# Antibody variants against a TfoX C-terminal domain-containing protein

The starting design is an antibody Fv directed at a TfoX C-terminal domain-containing protein from Arsenicicoccus. All structures and changes in binding described here are computed predictions, unconfirmed by measurement.

Target sequence: MTAESNHAKDVDKVSGSRARVEALPNIGPKLAAALRAVGVPDAETLRQRGSEAVWRDMREQGLFDDATSLQALEGAVRGVRWHDLDRGLRARLVEIATDPDHENGFAADAG

Starting design: VH: QVQLVQSGAEVKKPGASVKVSCKAFGYTFTRFAMHWVRQAPGQGLEWVGWIIPKYGGTNYAQKFQGRVTMTRDTSISTAYMELSRLRSDDTAVYYCARNEYIGGIPIPAGYWGQGTMVTVSS VL: DIQMTQSPSSVSASVGDRVTIACRASQSVGKKLNWYQQRPGKAPQLLIYAASNLASGVPSRFSGSGSGTDFTLTINSLQPEDFATYYCQQSSFFTETFGGGTKLEIK

This is the structural model for those sequences.
Amino acid sequence: MTAESNHAKDVDKVSGSRARVEALPNIGPKLAAALRAVGVPDAETLRQRGSEAVWRDMREQGLFDDATSLQALEGAVRGVRWHDLDRGLRARLVEIATDPDHENGFAADAG
Amino acid sequence: QVQLVQSGAEVKKPGASVKVSCKAFGYTFTRFAMHWVRQAPGQGLEWVGWIIPKYGGTNYAQKFQGRVTMTRDTSISTAYMELSRLRSDDTAVYYCARNEYIGGIPIPAGYWGQGTMVTVSS
Amino acid sequence: DIQMTQSPSSVSASVGDRVTIACRASQSVGKKLNWYQQRPGKAPQLLIYAASNLASGVPSRFSGSGSGTDFTLTINSLQPEDFATYYCQQSSFFTETFGGGTKLEIK
Repeated sequence: MTAESNHAKDVDKVSGSRARVEALPNIGPKLAAALRAVGVPDAETLRQRGSEAVWRDMREQGLFDDATSLQALEGAVRGVRWHDLDRGLRARLVEIATDPDHENGFAADAG
Repeated sequence: QVQLVQSGAEVKKPGASVKVSCKAFGYTFTRFAMHWVRQAPGQGLEWVGWIIPKYGGTNYAQKFQGRVTMTRDTSISTAYMELSRLRSDDTAVYYCARNEYIGGIPIPAGYWGQGTMVTVSS
Repeated sequence: DIQMTQSPSSVSASVGDRVTIACRASQSVGKKLNWYQQRPGKAPQLLIYAASNLASGVPSRFSGSGSGTDFTLTINSLQPEDFATYYCQQSSFFTETFGGGTKLEIK
């Protein structure tokens, strides 16, 4: 397959790059900047890595660590506003975000 | 044990550039963000920016946008801060400081290097 | 950027006194407020993290309190080794900002 087979109509849609994370629901300028800082510049990368893995990277680096940001990322992956996520899923994401000591204590490497 | 060892003092003229290094020991360099903070003689602490060594992503304080570049070489566990178009008011001690995570709580400046004095004078 | 205001800029006190230092953020930082002690000629050292948690090895005469925009560092029973400058720092988000510092002088 060659990219040129789709070139005529898709140039304007994919010109220069994949869809930026700002094009996703729930992703404002600050969250988009944090995503780039942890190596997630576009929607495809976010979907591939998944919301939780990206959120843990951001949290480990001191960028975002709250339940709302995790829900925002999961909504972005699914293409929905985070308030529209299934109530059970939202509860699980909140639980993940509120148990940081266990995950951070293991990940902390002080030598 | 965690240790950050910075390059030696620099004397520069206005208009020049300076590049300060910070070599990390005692931990996995790519796991933690590295911050840069400066302190002019007799003055307070001023955040310059951070770099995420794993990905190379950076963020700079607005005051330094356009004049500072932070990089790293993961093969030698070393972070760098380069400041260009130096002015006399850039005279300061420049510290690298490692991000830390204590009890699930992120701390931007948990471990500090010894500081590098940069003097800018005619 | 979030502005951090410390007061007072300096204070003189005697050994045994209680000293209180205030820090105010221009917008809420929740509990993401840290305190550093810097002795003359040395790099800063973490003293308190997340508003109220003592860093390892910090004597219990130090305490921190507050949330949102208003924070306080208290030193009970001041000791001669507490002569230093104290800085608050917000870490709520993406960037960090230091307060202007409070120089503590022991009479």

Residues are numbered sequentially along each chain. Heavy-chain Arg31, Ala33 and Asn99 hydrogen-bond to target Gln61, while heavy-chain Trp50, Ile52, Tyr55 and Tyr101 cover that residue and its surroundings. Light-chain Phe93 and Phe94 lie against a patch that includes target Lys30, Ala34, Leu63 and Phe64, and light-chain Lys32 forms a salt bridge with target Asp65. Each variant is made from, and compared with, the best design so far, called the parent.

1. How does serine in place of heavy-chain Tyr55 affect recognition of the target? Predicted recognition suffers badly. This CDR-H2 tyrosine rests on target Val38 and Gly39 and hydrogen-bonds to target Arg49 and Asp57. Serine keeps a hydroxyl but probably cannot span that site, and no reliable binding pose emerges.

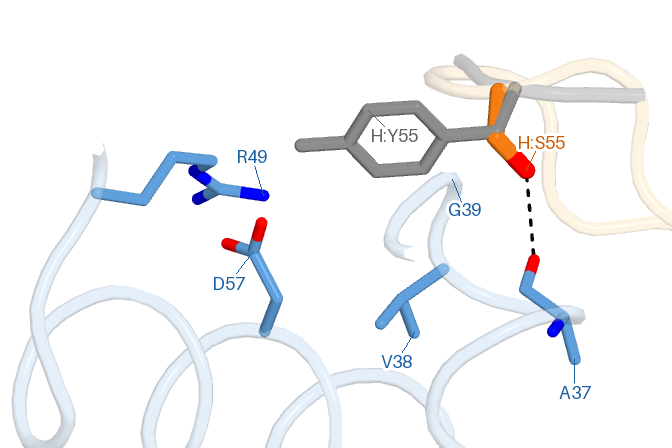
Serine (orange) in place of heavy-chain Tyr55 (gray), with target Val38, Gly39, Arg49 and Asp57 (blue). The close-ups each come from a single predicted structure, whose polar contacts are dashed; a bond that most other predictions lack is treated as absent in the text.

2. Does valine in place of heavy-chain Tyr55 hold the target more firmly than the parent does? No, far less firmly in the prediction, and the antibody's placement is uncertain. Valine is hydrophobic, but has neither the ring's reach nor a group to bond with target Arg49 and Asp57.

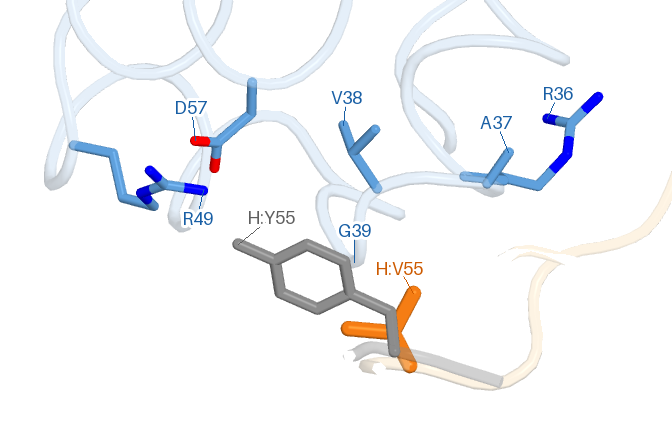
Valine in place of heavy-chain Tyr55, with target Val38, Gly39, Arg49 and Asp57.

3. Do asparagine in place of heavy-chain Arg31 and tyrosines in place of heavy-chain Trp50 and light-chain Phe93 help or hurt? Neither, as modelled, so the parent stays. The tyrosines preserve the old aromatic packing, on target Ala37 and Leu63 from CDR-H2 and target Lys30 and Phe64 from CDR-L3. The CDR-H1 asparagine loses the hydrogen bonds to target Gln61 and Ala107. The pose shifts, and heavy-chain Tyr101 trades target Arg59 for Glu60, so gains may offset losses.

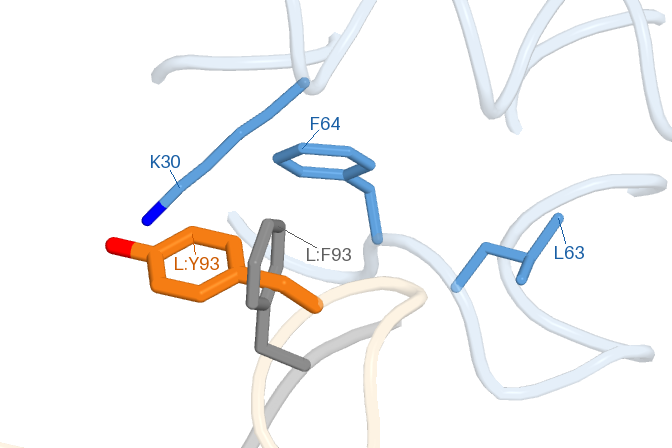
Tyrosine in place of light-chain Phe93, with target Lys30, Leu63 and Phe64.

4. What happens to recognition with tyrosines in place of heavy-chain Ala33 and Gly103, and phenylalanine in place of heavy-chain Tyr55? It is predicted to fall sharply, leaving no dependable pose. Phenylalanine lacks the hydroxyl for bonding to target Arg49 and Asp57. Added bulk could also crowd position 33, whose backbone bonds to target Gln61, while Gly103 has no lasting contact to lose. No one mutation can be blamed.

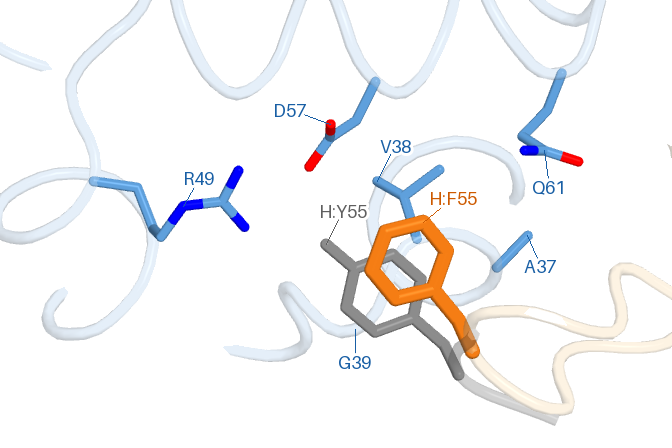
Phenylalanine in place of heavy-chain Tyr55, with target Val38, Arg49, Asp57 and Gln61.

5. Is the target held more firmly with lysine in place of Phe32, asparagine in place of Tyr55 and histidine in place of Asn99, all in the heavy chain? No, the computed hold is much weaker, with no convincing complex. In the parent, Phe32 grazes target Gln61 and Asn99 bonds to its backbone, so this variant may disturb that site as well as the tyrosine's.

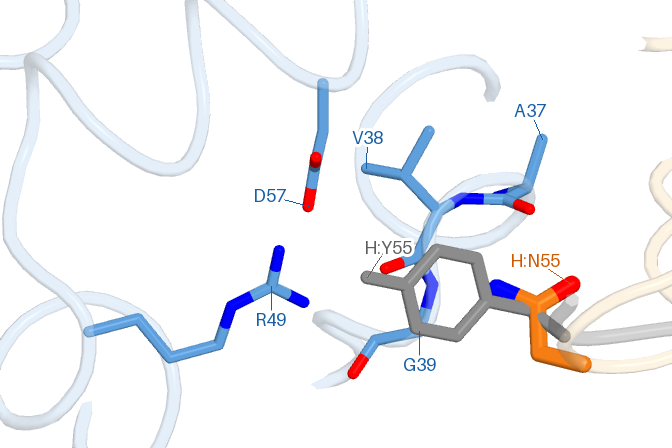
Asparagine in place of heavy-chain Tyr55, laid onto the parent's pose, with target Val38, Arg49 and Asp57.

6. Does alanine in place of heavy-chain Pro106 help or hurt? It helps predicted binding, and this variant becomes the parent. The CDR-H3 proline sits against target Gly62, whereas alanine only brushes target Arg59, Glu60 and Gly62. New packing appears elsewhere, between heavy-chain Tyr55 and target Asp57 and between heavy-chain Tyr101 and target Glu60. Removing the rigid ring may let the loops settle better.

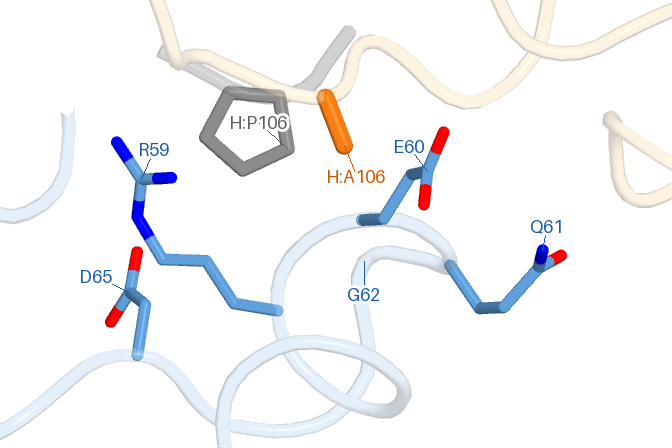
Alanine in place of heavy-chain Pro106, with target Arg59, Glu60 and Gly62.

7. How does recognition respond to histidine in place of heavy-chain Asn99, with tyrosines in place of heavy-chain Gly104 and light-chain Lys32? It deteriorates greatly in the model, and no trustworthy pose remains. The CDR-L1 lysine's salt bridge to target Asp65 is removed. The larger CDR-H3 residues may also fit poorly where Asn99 skims target Gln61 and the Gly104 backbone bonds to target Arg59.

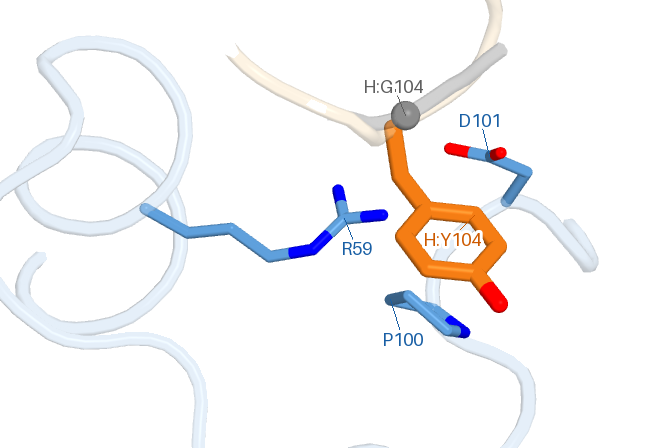
Tyrosine in place of heavy-chain Gly104, laid onto the parent's pose, with target Arg59, Pro100 and Asp101.

8. Does methionine in place of heavy-chain Tyr55 give a firmer hold? No, a far weaker one is expected, without a well-defined pose. Methionine is long, but its flexible chain presumably cannot replace a flat ring on target Ala37 to Gly39, or the hydrogen bonds beside them.

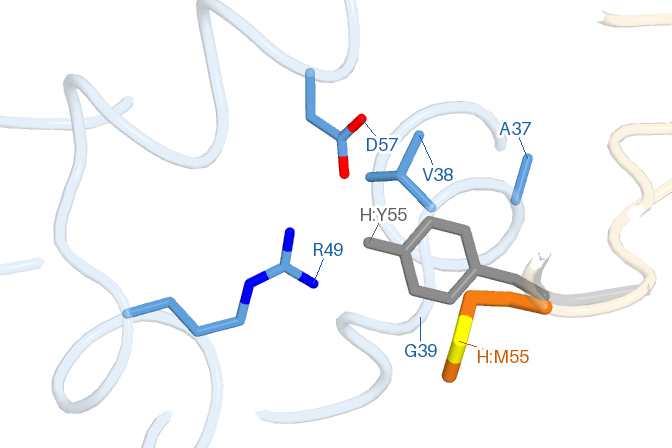
Methionine in place of heavy-chain Tyr55, laid onto the parent's pose, with target Val38, Arg49 and Asp57.

9. Does glutamine in place of heavy-chain Tyr101 help or hurt? Neither, by prediction, and it is not kept. The CDR-H3 tyrosine bonds to target Arg59 and leans on target Glu60. Glutamine instead bonds to the Glu60 backbone, apparently a fair exchange.

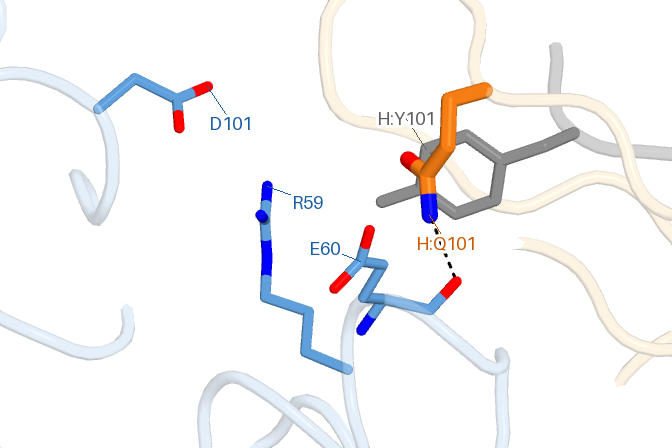
Glutamine in place of heavy-chain Tyr101, with target Arg59, Glu60 and Asp101.

10. What does leucine in place of heavy-chain Tyr55 do to recognition? Modelled recognition drops steeply, and the antibody cannot be placed reliably. Leucine offers hydrophobic bulk but no side-chain bonds to target Arg49 or Asp57. The site seems to need tyrosine's combination of shape and polar tip.

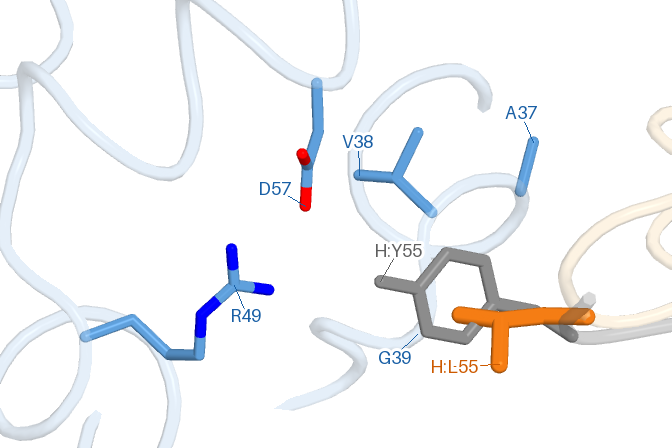
Leucine in place of heavy-chain Tyr55, with target Val38, Gly39, Arg49 and Asp57.

11. Is binding firmer with glutamine in place of heavy-chain Arg31? No, it is predicted to be about as firm, and the parent stays. The salt bridge that arginine now makes with target Glu60 goes, but the backbone bond to target Gln61 survives. A new salt bridge between heavy-chain Lys54 and target Asp57 may compensate.

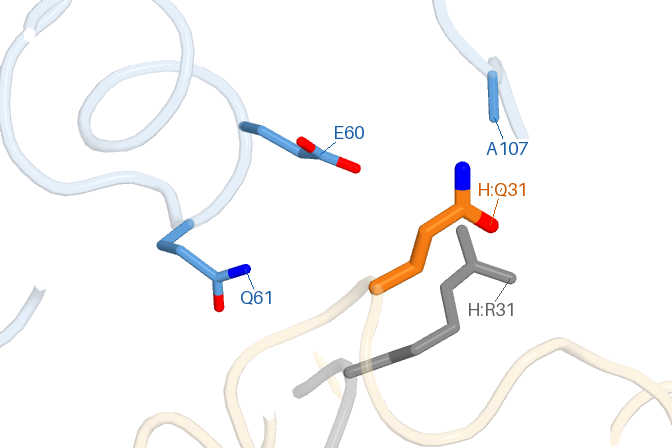
Glutamine in place of heavy-chain Arg31, with target Glu60, Gln61 and Ala107.

12. Does valine in place of light-chain Phe94 help or hurt? It hurts computed binding and leaves the pose in doubt. The CDR-L3 ring covers target Ala33, Ala34 and Leu63, a hydrophobic patch that valine is probably too small to fill.

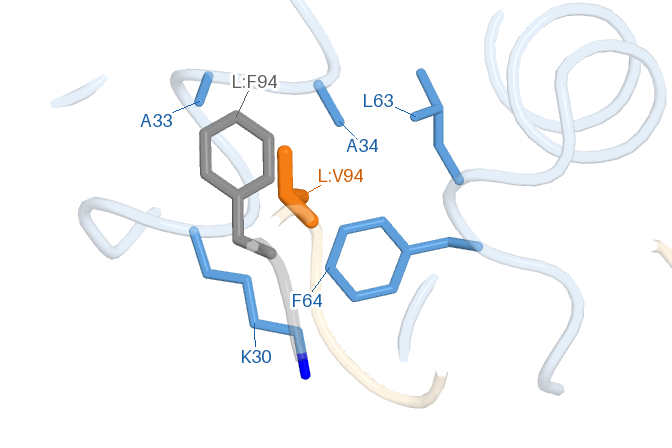
Valine in place of light-chain Phe94, with target Ala33, Ala34 and Leu63.

13. How does serine in place of heavy-chain Gly57 affect recognition? Predicted recognition improves, making this the new parent. Glycine hardly reaches target Ala37, whereas serine rests against it and hydrogen-bonds to its backbone. A small polar side chain seems well matched to this CDR-H2 position facing a target helix.

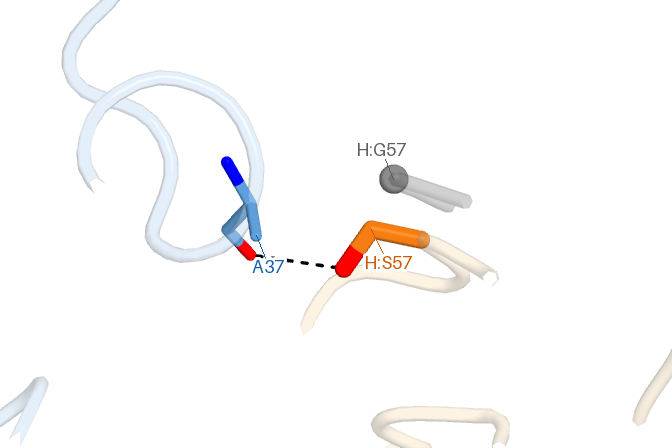
Serine in place of heavy-chain Gly57, with target Ala37.

14. Does valine in place of heavy-chain Arg31 tighten the hold? No, the modelled hold is much the same, and valine is not adopted. Arginine's contacts with target Glu60 and Phe106 disappear, while heavy-chain Tyr101 gains packing on target Glu103. The bond to target Gln61 persists, as expected of one made by the backbone.

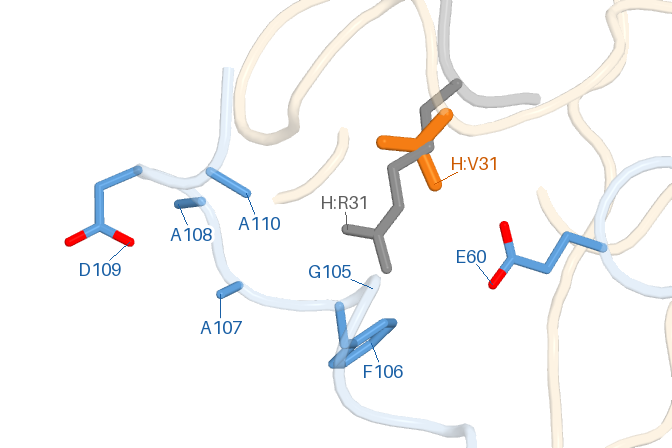
Valine in place of heavy-chain Arg31, with target Glu60, Phe106 and Ala107.

15. Do lysine in place of heavy-chain Arg98, valine in place of heavy-chain Gly104 and isoleucine in place of light-chain Phe94 help or hurt? They hurt predicted binding greatly. Lysine loses a faint contact with target Asp109, and valine meets target Pro100. Isoleucine keeps target Ala33, Ala34 and Leu63 but misses Lys30 and Phe64, which the parent's ring now reaches. Heavy-chain Arg31 also loses its backbone bond to target Gln61. Any of these could contribute.

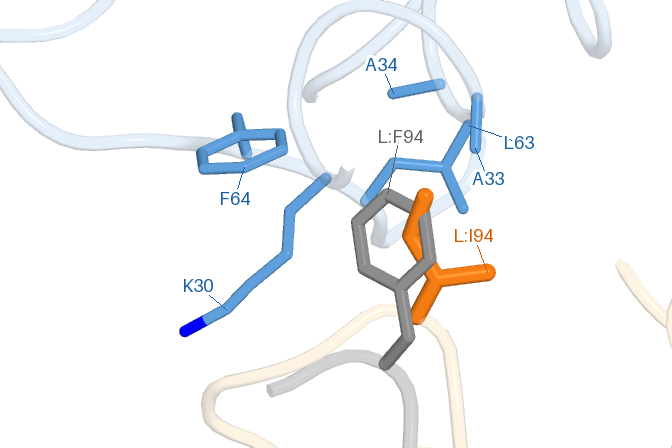
Isoleucine in place of light-chain Phe94, with target Lys30, Ala34, Leu63 and Phe64.

16. What is the effect on recognition of threonine in place of heavy-chain Arg31? It looks essentially unchanged in the model, so the parent stands. Again the contacts with target Glu60 and Phe106 go and the backbone bond to target Gln61 remains, suggesting that arginine's side chain is dispensable.

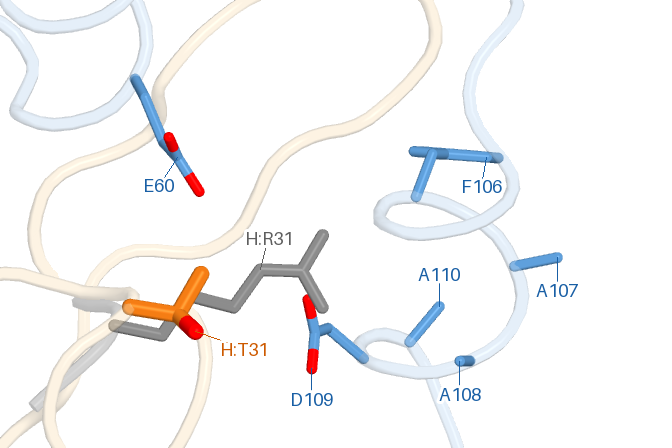
Threonine in place of heavy-chain Arg31, with target Glu60, Phe106 and Ala107.

17. Is the target bound more firmly with valine in place of heavy-chain Gly104 alone? No, less firmly by prediction. Glycine grazes target Arg59, and valine adds only glancing contacts, including target Asp65 and Pro100. These do not explain the loss, though CDR-H3 may need glycine's flexibility here.

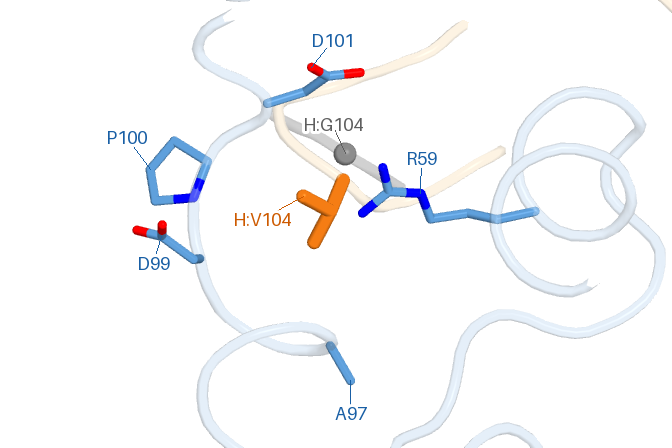
Valine in place of heavy-chain Gly104, with target Arg59, Asp99 and Pro100.

18. Do aspartates in place of heavy-chain Arg31 and light-chain Phe93, with arginine in place of heavy-chain Gly103, help or hurt? Together they help predicted binding and are kept. Light-chain Asp93 forms a salt bridge with target Lys30, where phenylalanine offers a backbone hydrogen bond. Heavy-chain Asp31 gives up target Glu60 but retains Gln61 and Phe106, and heavy-chain Arg103, like glycine, only skims target Pro100. Heavy-chain Phe32 and Tyr111 gain packing on target Phe106 and Asp109 respectively, while light-chain Phe94 loses target Ala33. The new charge pair is a plausible contributor, but no variant isolates it.

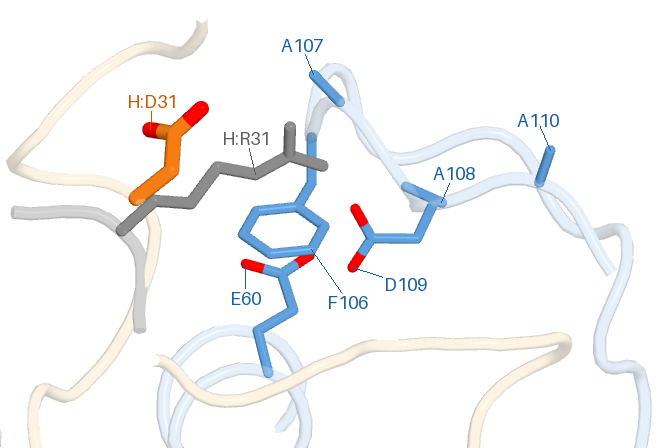
Aspartate in place of heavy-chain Arg31, with target Glu60, Phe106 and Asp109.

This last variant is the best overall and is predicted to bind far better than the starting design. It carries heavy-chain Asp31, Ser57, Arg103 and Ala106, together with light-chain Asp93.

Final design: VH: QVQLVQSGAEVKKPGASVKVSCKAFGYTFTDFAMHWVRQAPGQGLEWVGWIIPKYGSTNYAQKFQGRVTMTRDTSISTAYMELSRLRSDDTAVYYCARNEYIRGIAIPAGYWGQGTMVTVSS VL: DIQMTQSPSSVSASVGDRVTIACRASQSVGKKLNWYQQRPGKAPQLLIYAASNLASGVPSRFSGSGSGTDFTLTINSLQPEDFATYYCQQSSDFTETFGGGTKLEIK

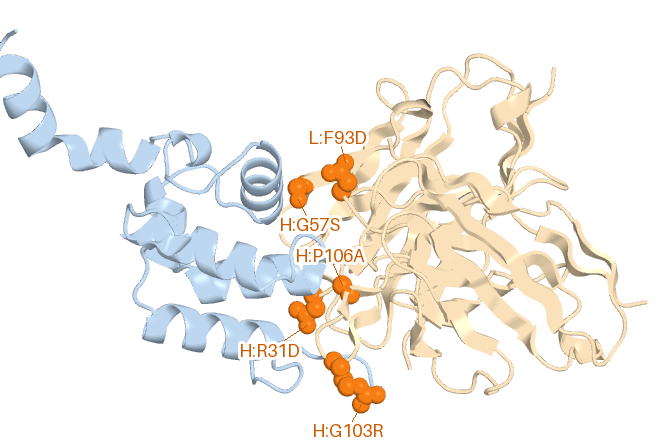
The final complex, with the target pale blue, the antibody pale orange and side chains that differ from the start as orange spheres.

What does this target want from a binder? The predictions most clearly favor tyrosine at heavy-chain 55, with its ring on target Val38 and Gly39 and hydrogen bonds to target Arg49 and Asp57. They also favor phenylalanine at light-chain 94 over the hydrophobic patch around target Leu63. Small residues suit three heavy-chain positions: serine at 57, glycine at 104 and alanine at 106.

In the final model, heavy-chain 31, 33 and 99 hold target Gln61 through hydrogen bonds involving backbone atoms, and CDR-H3 engages target Arg59 and the loop from target Phe106 to Asp109. Opposite charges pair heavy-chain Lys54 and Arg98 with target Asp57 and Asp109, and light-chain Lys32 and Asp93 with target Asp65 and Lys30, although none of these pairs is tested alone. Heavy-chain 31 accepts varied side chains, and heavy-chain 101 tolerates glutamine.

The predictions argue against replacing heavy-chain Tyr55, shrinking light-chain Phe94 or adding bulk at heavy-chain Gly104. Larger residues at heavy-chain 33 and 99 also merit caution, though that evidence comes only from combined mutations.